User: The target is a DUF559 domain-containing protein from Brevibacterium: MRQVILHRHRQLKQIDFFDLQLVTVPHLLVELGSHLSLLELVQFGDAAVSKRFGGPKTTVESLQTELATRRQVRSRRRIEKAFSLVRLTVDSPRETWLRLWLIDNGFPEPVVHPQVLCRIKNVILQPDLGYPEFKLAIEYEGDHHRSSAGQFNTDIERQQLLEAEGWTVLRVTKKTDMATFGKLLNTHLNNPA

The starting design is a 63-residue minibinder: SRRKREKIEKLERLRRFALQHAEEERRRFEASGEDPRERRAFEREVEEFSEIFERAFRRILRS

Structure prediction before any mutation:
Amino acid sequence: MRQVILHRHRQLKQIDFFDLQLVTVPHLLVELGSHLSLLELVQFGDAAVSKRFGGPKTTVESLQTELATRRQVRSRRRIEKAFSLVRLTVDSPRETWLRLWLIDNGFPEPVVHPQVLCRIKNVILQPDLGYPEFKLAIEYEGDHHRSSAGQFNTDIERQQLLEAEGWTVLRVTKKTDMATFGKLLNTHLNNPA
Amino acid sequence: SRRKREKIEKLERLRRFALQHAEEERRRFEASGEDPRERRAFEREVEEFSEIFERAFRRILRS
């Protein structure tokens, strides 16, 4: 039984079906790689391997195999680097951006959605990014958090629960001065509580 | 040129992959009655991929 999409016709879905059968995501990324930035390659790669909503469309191995089996690839080194930076648990292009920003600015690669046991509510909290050895979480403001949304009512409560487990929470928004954020992050990484 | 048009077609296929994924997840939200914050985060993901597409599209046109 098929759902009727109010905004779209069944004919559009049939057209998309025929188009999708002609090429695969690894093929498309390698073919387009010279026209995509490193960040964009990783953003598409992260989305393609994501287990969120409907499961992954490909694997990191498939991406790397597609590149390795090609004789001549424009921008091969950049594409290879991008595929090595693809991570399985990323939920949005802005999480990819923030992760790569941290790496590019000399910080350790963060853990994507580190798991924090909240003893008060007996649930697993998953901030966007973190450094577990420093108990430091980084949240992109206004992003949907990985832990079940039904278990938390506000971002304030979520932060308080993380802090109750000894975690420091730093917040990043679209308007954040990233130079200032980097200095703040250095303070926490060099002077752990 | 024909090479540019082929690259733009491939970029459009990649865009449709991202939008089809997003559309499938939106339908799941509507059917399940899930948290509106997850729906808004999802809609922002769609907007972010559209911006990525536009930048890549302009680079192909200029090349």
């Amino acid at each position: 039984m098929r759902q009727v999409i109010l905004h779209r016709h069944r004919q559009l879905k049939q057209i998309d079906f025929f188009d999708l059968q002609l090429v695969t995501v690894p093929h498309l990324l390698v073919e387009l790689g010279s026209h995509l930035s490193l960040l964009e390659l990783v953003q598409f790669g992260d989305a393609a391997v994501s287990k969120r909503f409907g499961g992954p469309k490909t694997t990191v191995e498939s991406l790397q195999t597609e590149l390795a089996t090609r004789r001549q690839v424009r921008s091969r080194r950049r594409i290879e680097k991008a595929f090595s930076l693809v991570r399985l648990t990323v939920d949005s292009p802005r999480e990819t951006w923030l992760r790569l920003w941290l790496i590019d600015n000399g910080f350790p690669e963060p853990v994507v959605h580190p798991q924090v046991l909240c003893r008060i509510k007996n649930v697993i909290l998953q901030p966007d990014l973190g450094y577990p050895e420093f108990k430091l979480a980084i949240e992109y403001e206004g992003d949907h958090h990985r832990s079940s949304a039904g278990q938390f009512n506000t971002d304030i409560e979520r932060q308080q629960l993380l802090e109750a487990e000894g975690w420091t929470v730093l917040r990043v928004t679209k308007k954040t001065d990233m130079a200032t954020f980097g200095k703040l992050l250095n303070t926490h990484l060099n002077n752990p509580a | 040129s024909r090479r540019k048009r082929e690259k733009i077609e491939k970029l459009e296929r990649l865009r449709r992959f991202a939008l089809q994924h997003a559309e499938e997840e939106r339908r799941r939200f509507e059917a399940s009655g899930e948290d509106p914050r997850e729906r808004r985060a999802f809609e922002r993901e769609v907007e972010e991929f559209s911006e990525i597409f536009e930048r890549a599209f302009r680079r192909i046109l200029r090349s």

Where does it sit?

Advisor: Its two helices cover a largely nonpolar target patch including L28, L32, F44, A47, F53 and P93, bordered by charged E31, E40, R52, K57 and R94. All structures and binding effects here are computational predictions, with no experimental measurements behind them. Each mutant is compared with the incumbent, the best design so far.

User: Binder K10, in helix 1, touches target L28 and L32 and forms a salt bridge with E31. True or false: K10E changes binding very little.

Advisor: False; predicted binding deteriorates, so the incumbent stays. E10 keeps both leucine contacts but puts a negative charge beside target E31, and the pose shifts. Trading attraction for repulsion is the likely cost.

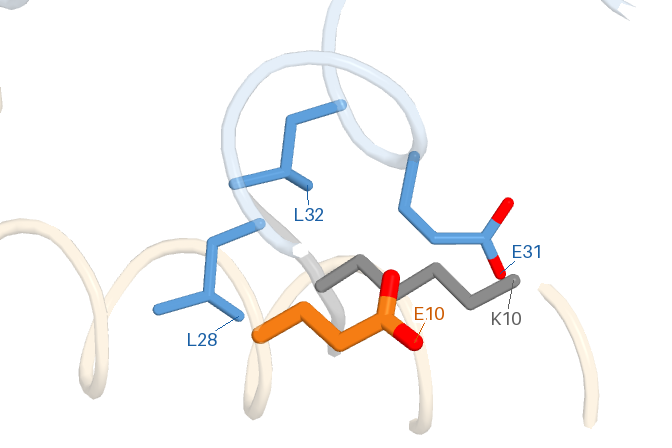
K10E beside target L28, E31 and L32, with the old side chain gray, the new one orange and target residues blue. In every panel, a dashed line is a polar contact in that particular model; the text counts only contacts that most of the models share.

User: Binder A18 has no steady contact, F42 grazes target R52, and E45 pairs with R52. Real talk, are A18F, F42S and E45D together bad news?

Advisor: No, good news: predicted binding rises, and this mutant becomes the incumbent. In a shifted pose, F18 rests against target F44, A47, A48 and K57. D45 touches F53 and pairs with R94, while S42 makes no lasting contact. The added nonpolar packing and new salt bridge could both help, but their effects can't be separated.

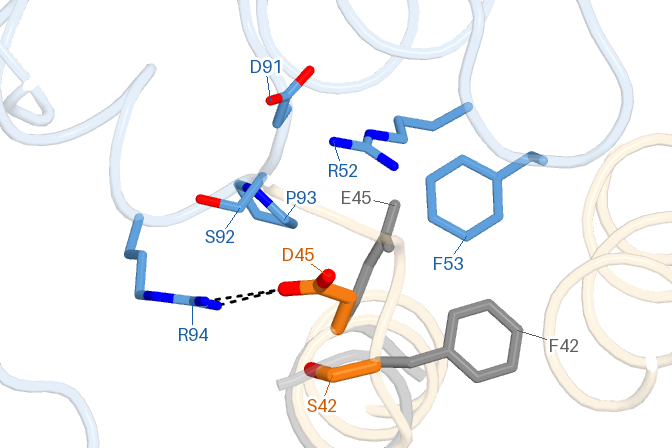
E45D and F42S with target R52, F53, P93 and R94.

User: In helix 2, binder P36 has no steady contact, while R59 pairs with target E40 and hydrogen-bonds to the H35 backbone. Does P36S with R59A represent an improvement?

Advisor: No, a predicted regression, and both are dropped. S36 stays clear of the target, and A59 only brushes H35. Losing arginine's polar contacts is the likelier cause, though the proline change may contribute.

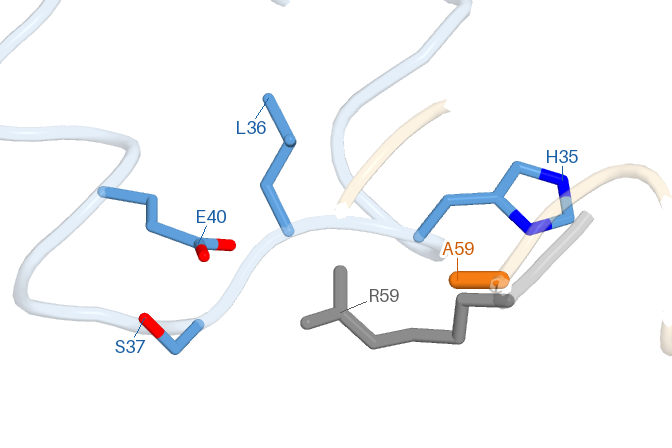
R59A near target H35, L36, S37 and E40.

User: Binder F49, in helix 2, lies against target F44, A47, F53 and P93. What's your verdict on F49Y: help, hindrance or neither?

Advisor: A hindrance in the predictions, so F49 stays. Y49 loses the F44 contact, and binder R55 loses its salt bridge to target E40. In this pose, the added hydroxyl seems to disturb packing without finding a partner.

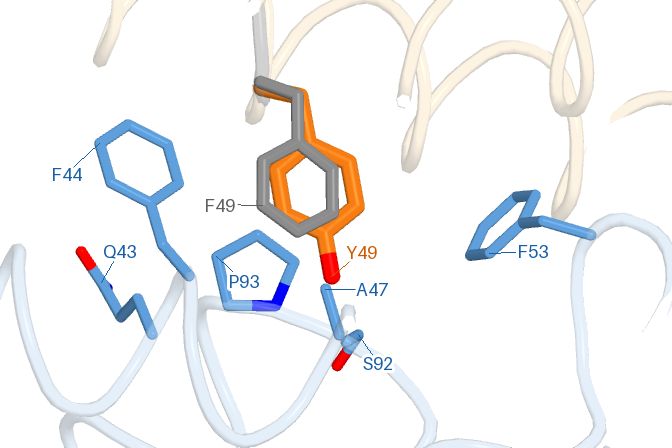
F49Y among target F44, A47, F53 and P93.

User: Binder E25, in helix 1, forms a salt bridge with target R52. How's binding affected by E25W?

Advisor: Negatively, the predictions say, and E25 is retained. W25 leans on target R52 and F53, and binder E38 takes up the pairing with R52. The extra aromatic contact apparently doesn't repay the loss of the original charge pair.

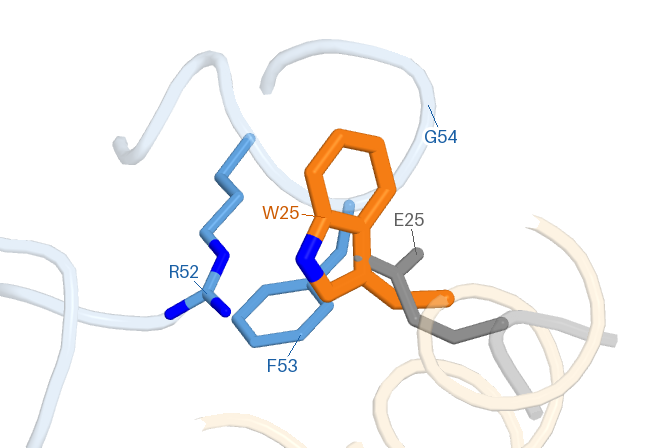
E25W next to target R52, F53 and G54.

User: Binder L11 touches target L32, and D45 touches F53 and pairs with R94. I only have budget for improvements. Does L11R with D45E qualify?

Advisor: It doesn't; predicted binding falls sharply, and both are discarded. No reliable pose emerges, so there are no new contacts to read. Since the starting design tolerates E45, I suspect the charge replacing a nonpolar contact at 11, but this mutant doesn't isolate it.

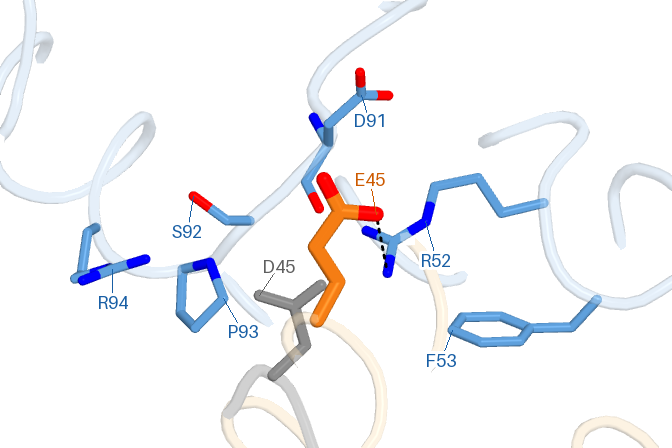
D45E with target R52, F53, P93 and R94.

User: Binder E38 skims target R52, and binder F53 touches target F44. True or false: E38Y with F53Y changes binding very little.

Advisor: True, as predicted, so the incumbent stands. Neither tyrosine holds a target contact. Gains elsewhere, including a salt bridge from binder R37 to target D128, may offset the lost packing.

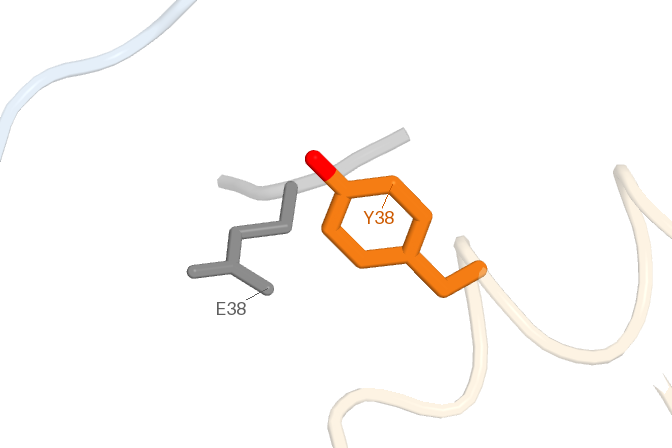
E38Y, with the old binder laid onto the new pose and no target residue near enough to draw.

User: Binder F18, in helix 1, rests on target F44, A47, A48 and K57. Real talk, is F18R bad news?

Advisor: Yes, predicted binding suffers badly, and F18 stays. The model can't place the binder with confidence. A positive charge probably fits poorly on a mostly nonpolar patch bordered by a lysine.

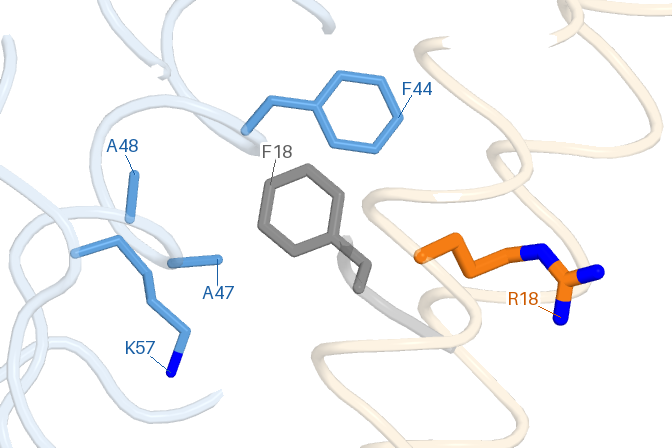
F18R with target F44, A47, A48 and K57.

User: In helix 2, binder I52 contacts target E40, F44 and P93, and I60 contacts H35. Does I52Q with I60M represent an improvement?

Advisor: No, a large predicted regression, so neither is kept. M60 still touches target H35. Q52 hydrogen-bonds to Q43 and touches F44 but loses E40 and P93, while binder F49 loses F44 too. A polar amide may weaken this hydrophobic cluster, although I60M could share the blame.

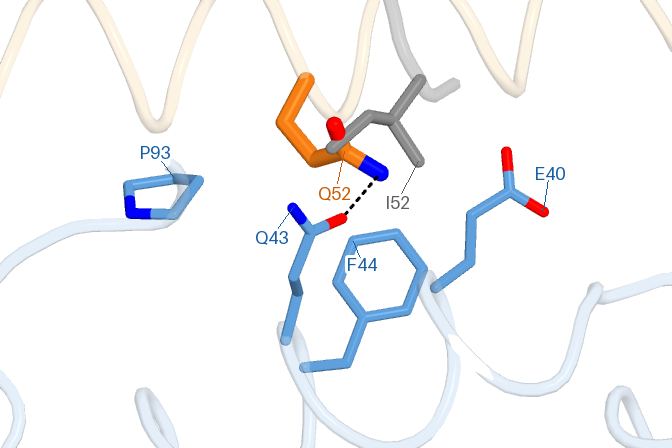
I52Q among target E40, Q43, F44 and P93.

User: Binder F18 still sits on target F44, A47, A48 and K57. Is F18W a help, a hindrance or neither?

Advisor: A major hindrance to predicted binding, so the incumbent holds. W18 keeps the first three contacts and swaps K57 for V25, while binder L14 and F17 lose target L29 and L28, respectively. The larger ring may be pushing its neighbors away from the surface.

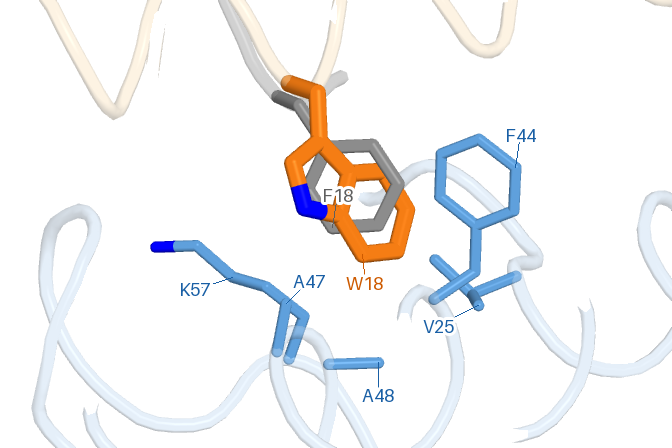
F18W with target V25, F44, A47, A48 and K57.

User: Binder H21, in helix 1, touches target F53, G54 and K57 and hydrogen-bonds to the F53 backbone. How's binding affected by H21I?

Advisor: Negatively, by prediction, and H21 remains. I21 keeps only the F53 contact, and the salt bridges from binder E25 and R55 disappear. This target loop seems to suit histidine's flat, polar ring better than a branched side chain that can't hydrogen-bond.

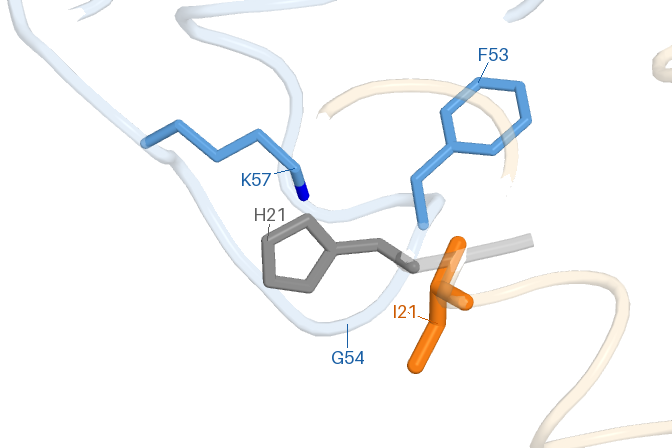
H21I beside target F53, G54 and K57.

User: Binder F17, in helix 1, lies on target V25 and L28. My budget covers only improvements. Does F17D qualify?

Advisor: It qualifies; predicted binding goes up, making this the incumbent. D17 gives up that packing for a salt bridge with target K57. The pose shifts, bringing binder L11 and A56 onto target F44 and E25 onto F53, while some contacts with L29 and L32 vanish. The gain may reflect both the charge pair and the new seating.

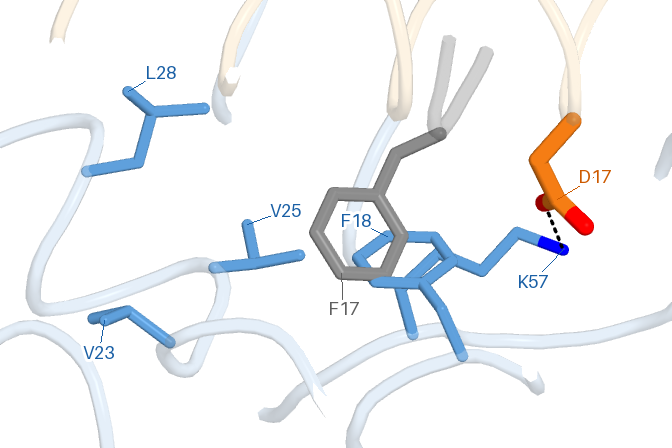
F17D near the target's V23, V25, L28 and K57.

User: Binder I52 now touches target Q43, F44 and P93, while R59 touches H35 and L36 and pairs with E40. True or false: I52L with R59K changes binding very little.

Advisor: False; predicted binding improves, and both join the incumbent. L52 contacts target E40, Q43 and F44, K59 preserves the E40 salt bridge, and binder L14 gains K57. Both mutations conserve the chemistry and may refine the fit, but the contacts don't show which matters.

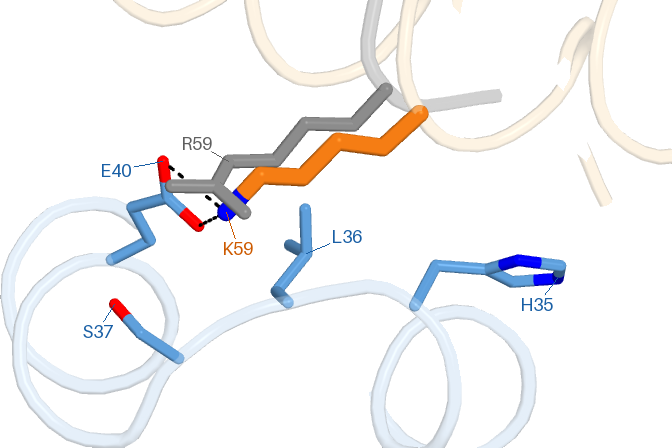
R59K near target H35, L36, S37 and E40.

User: In the present pose, binder F18 rests on target F53. Real talk, is F18E bad news?

Advisor: Yes, predicted binding suffers severely, and the mutation is rejected. No trustworthy pose remains. With arginine and tryptophan also faring poorly here, the position appears to need a nonpolar side chain of about phenylalanine's size.

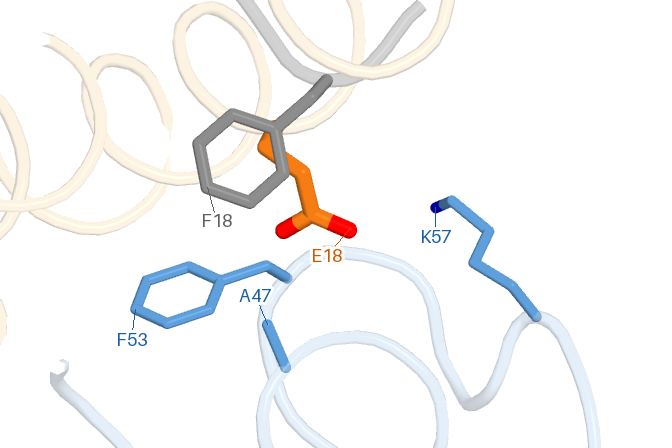
F18E with target A47, F53 and K57.

User: Binder F49 now contacts target A47, F53, D91, S92 and P93. Does F49Y represent an improvement on this incumbent?

Advisor: Yes, a predicted improvement, and it is carried forward. Y49 keeps those contacts and adds a hydrogen bond to the target's S92 backbone, though binder E25 and R44 lose their hydrogen bonds to the target backbone. Earlier, this mutation cost an F44 contact and found no partner. The pose has since shifted, which probably puts an acceptor within the hydroxyl's reach.

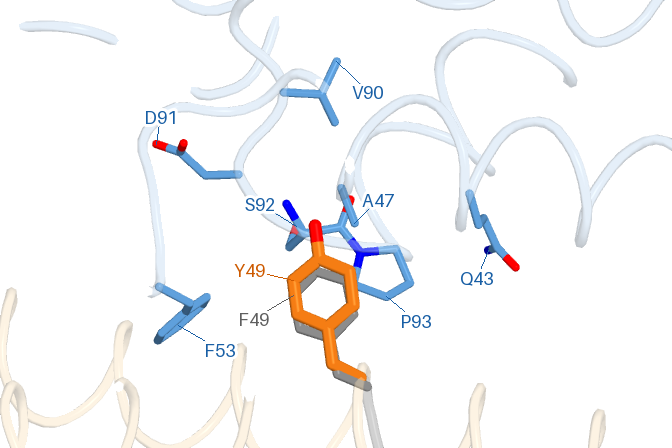
F49Y among target A47, F53, D91, S92 and P93.

User: Which design is best overall?

Advisor: That last mutant, carrying F17D, A18F, F42S, E45D, F49Y, I52L and R59K. Its interface is confidently modelled, and its predicted binding is far better than the start's.

Its sequence is: SRRKREKIEKLERLRRDFLQHAEEERRRFEASGEDPRERRASERDVEEYSELFERAFRKILRS

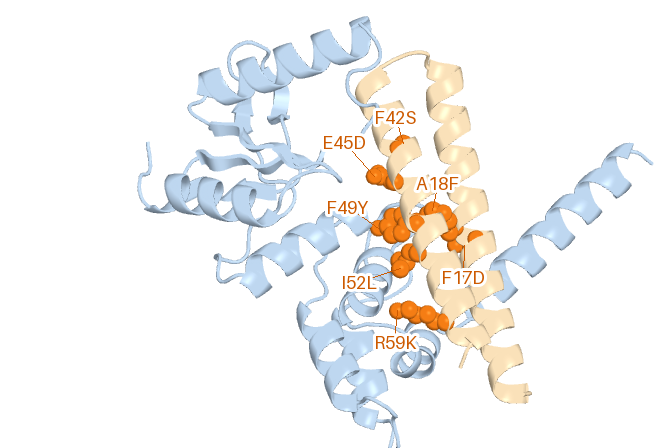
The whole final complex, with the target pale blue, the binder pale orange and side chains that differ from the start as orange spheres.

User: What does this target want from a binder?

Advisor: The predictions favor a hydrophobic center. Binder F18 covers target F53, while leucines at 11 and 52 meet target F44. Position 49 suits an aromatic ring against target A47, F53 and P93, with tyrosine preferred when it can hydrogen-bond to the S92 backbone. Histidine at 21 suits the target loop around G54.

Around that center, they favor complementary charges: binder K10 with target E31, D17 with K57, E25 with R52, D45 with R52 and R94, and K59 with E40.

They argue against a charge or a larger ring at binder position 18, an acid at 10, tryptophan at 25 and isoleucine at 21. Arginine at 11, glutamine at 52 and alanine at 59 also look risky, though each appears only alongside another mutation. Because preferences can change with the pose, a rejected mutation may deserve another look once the binder shifts.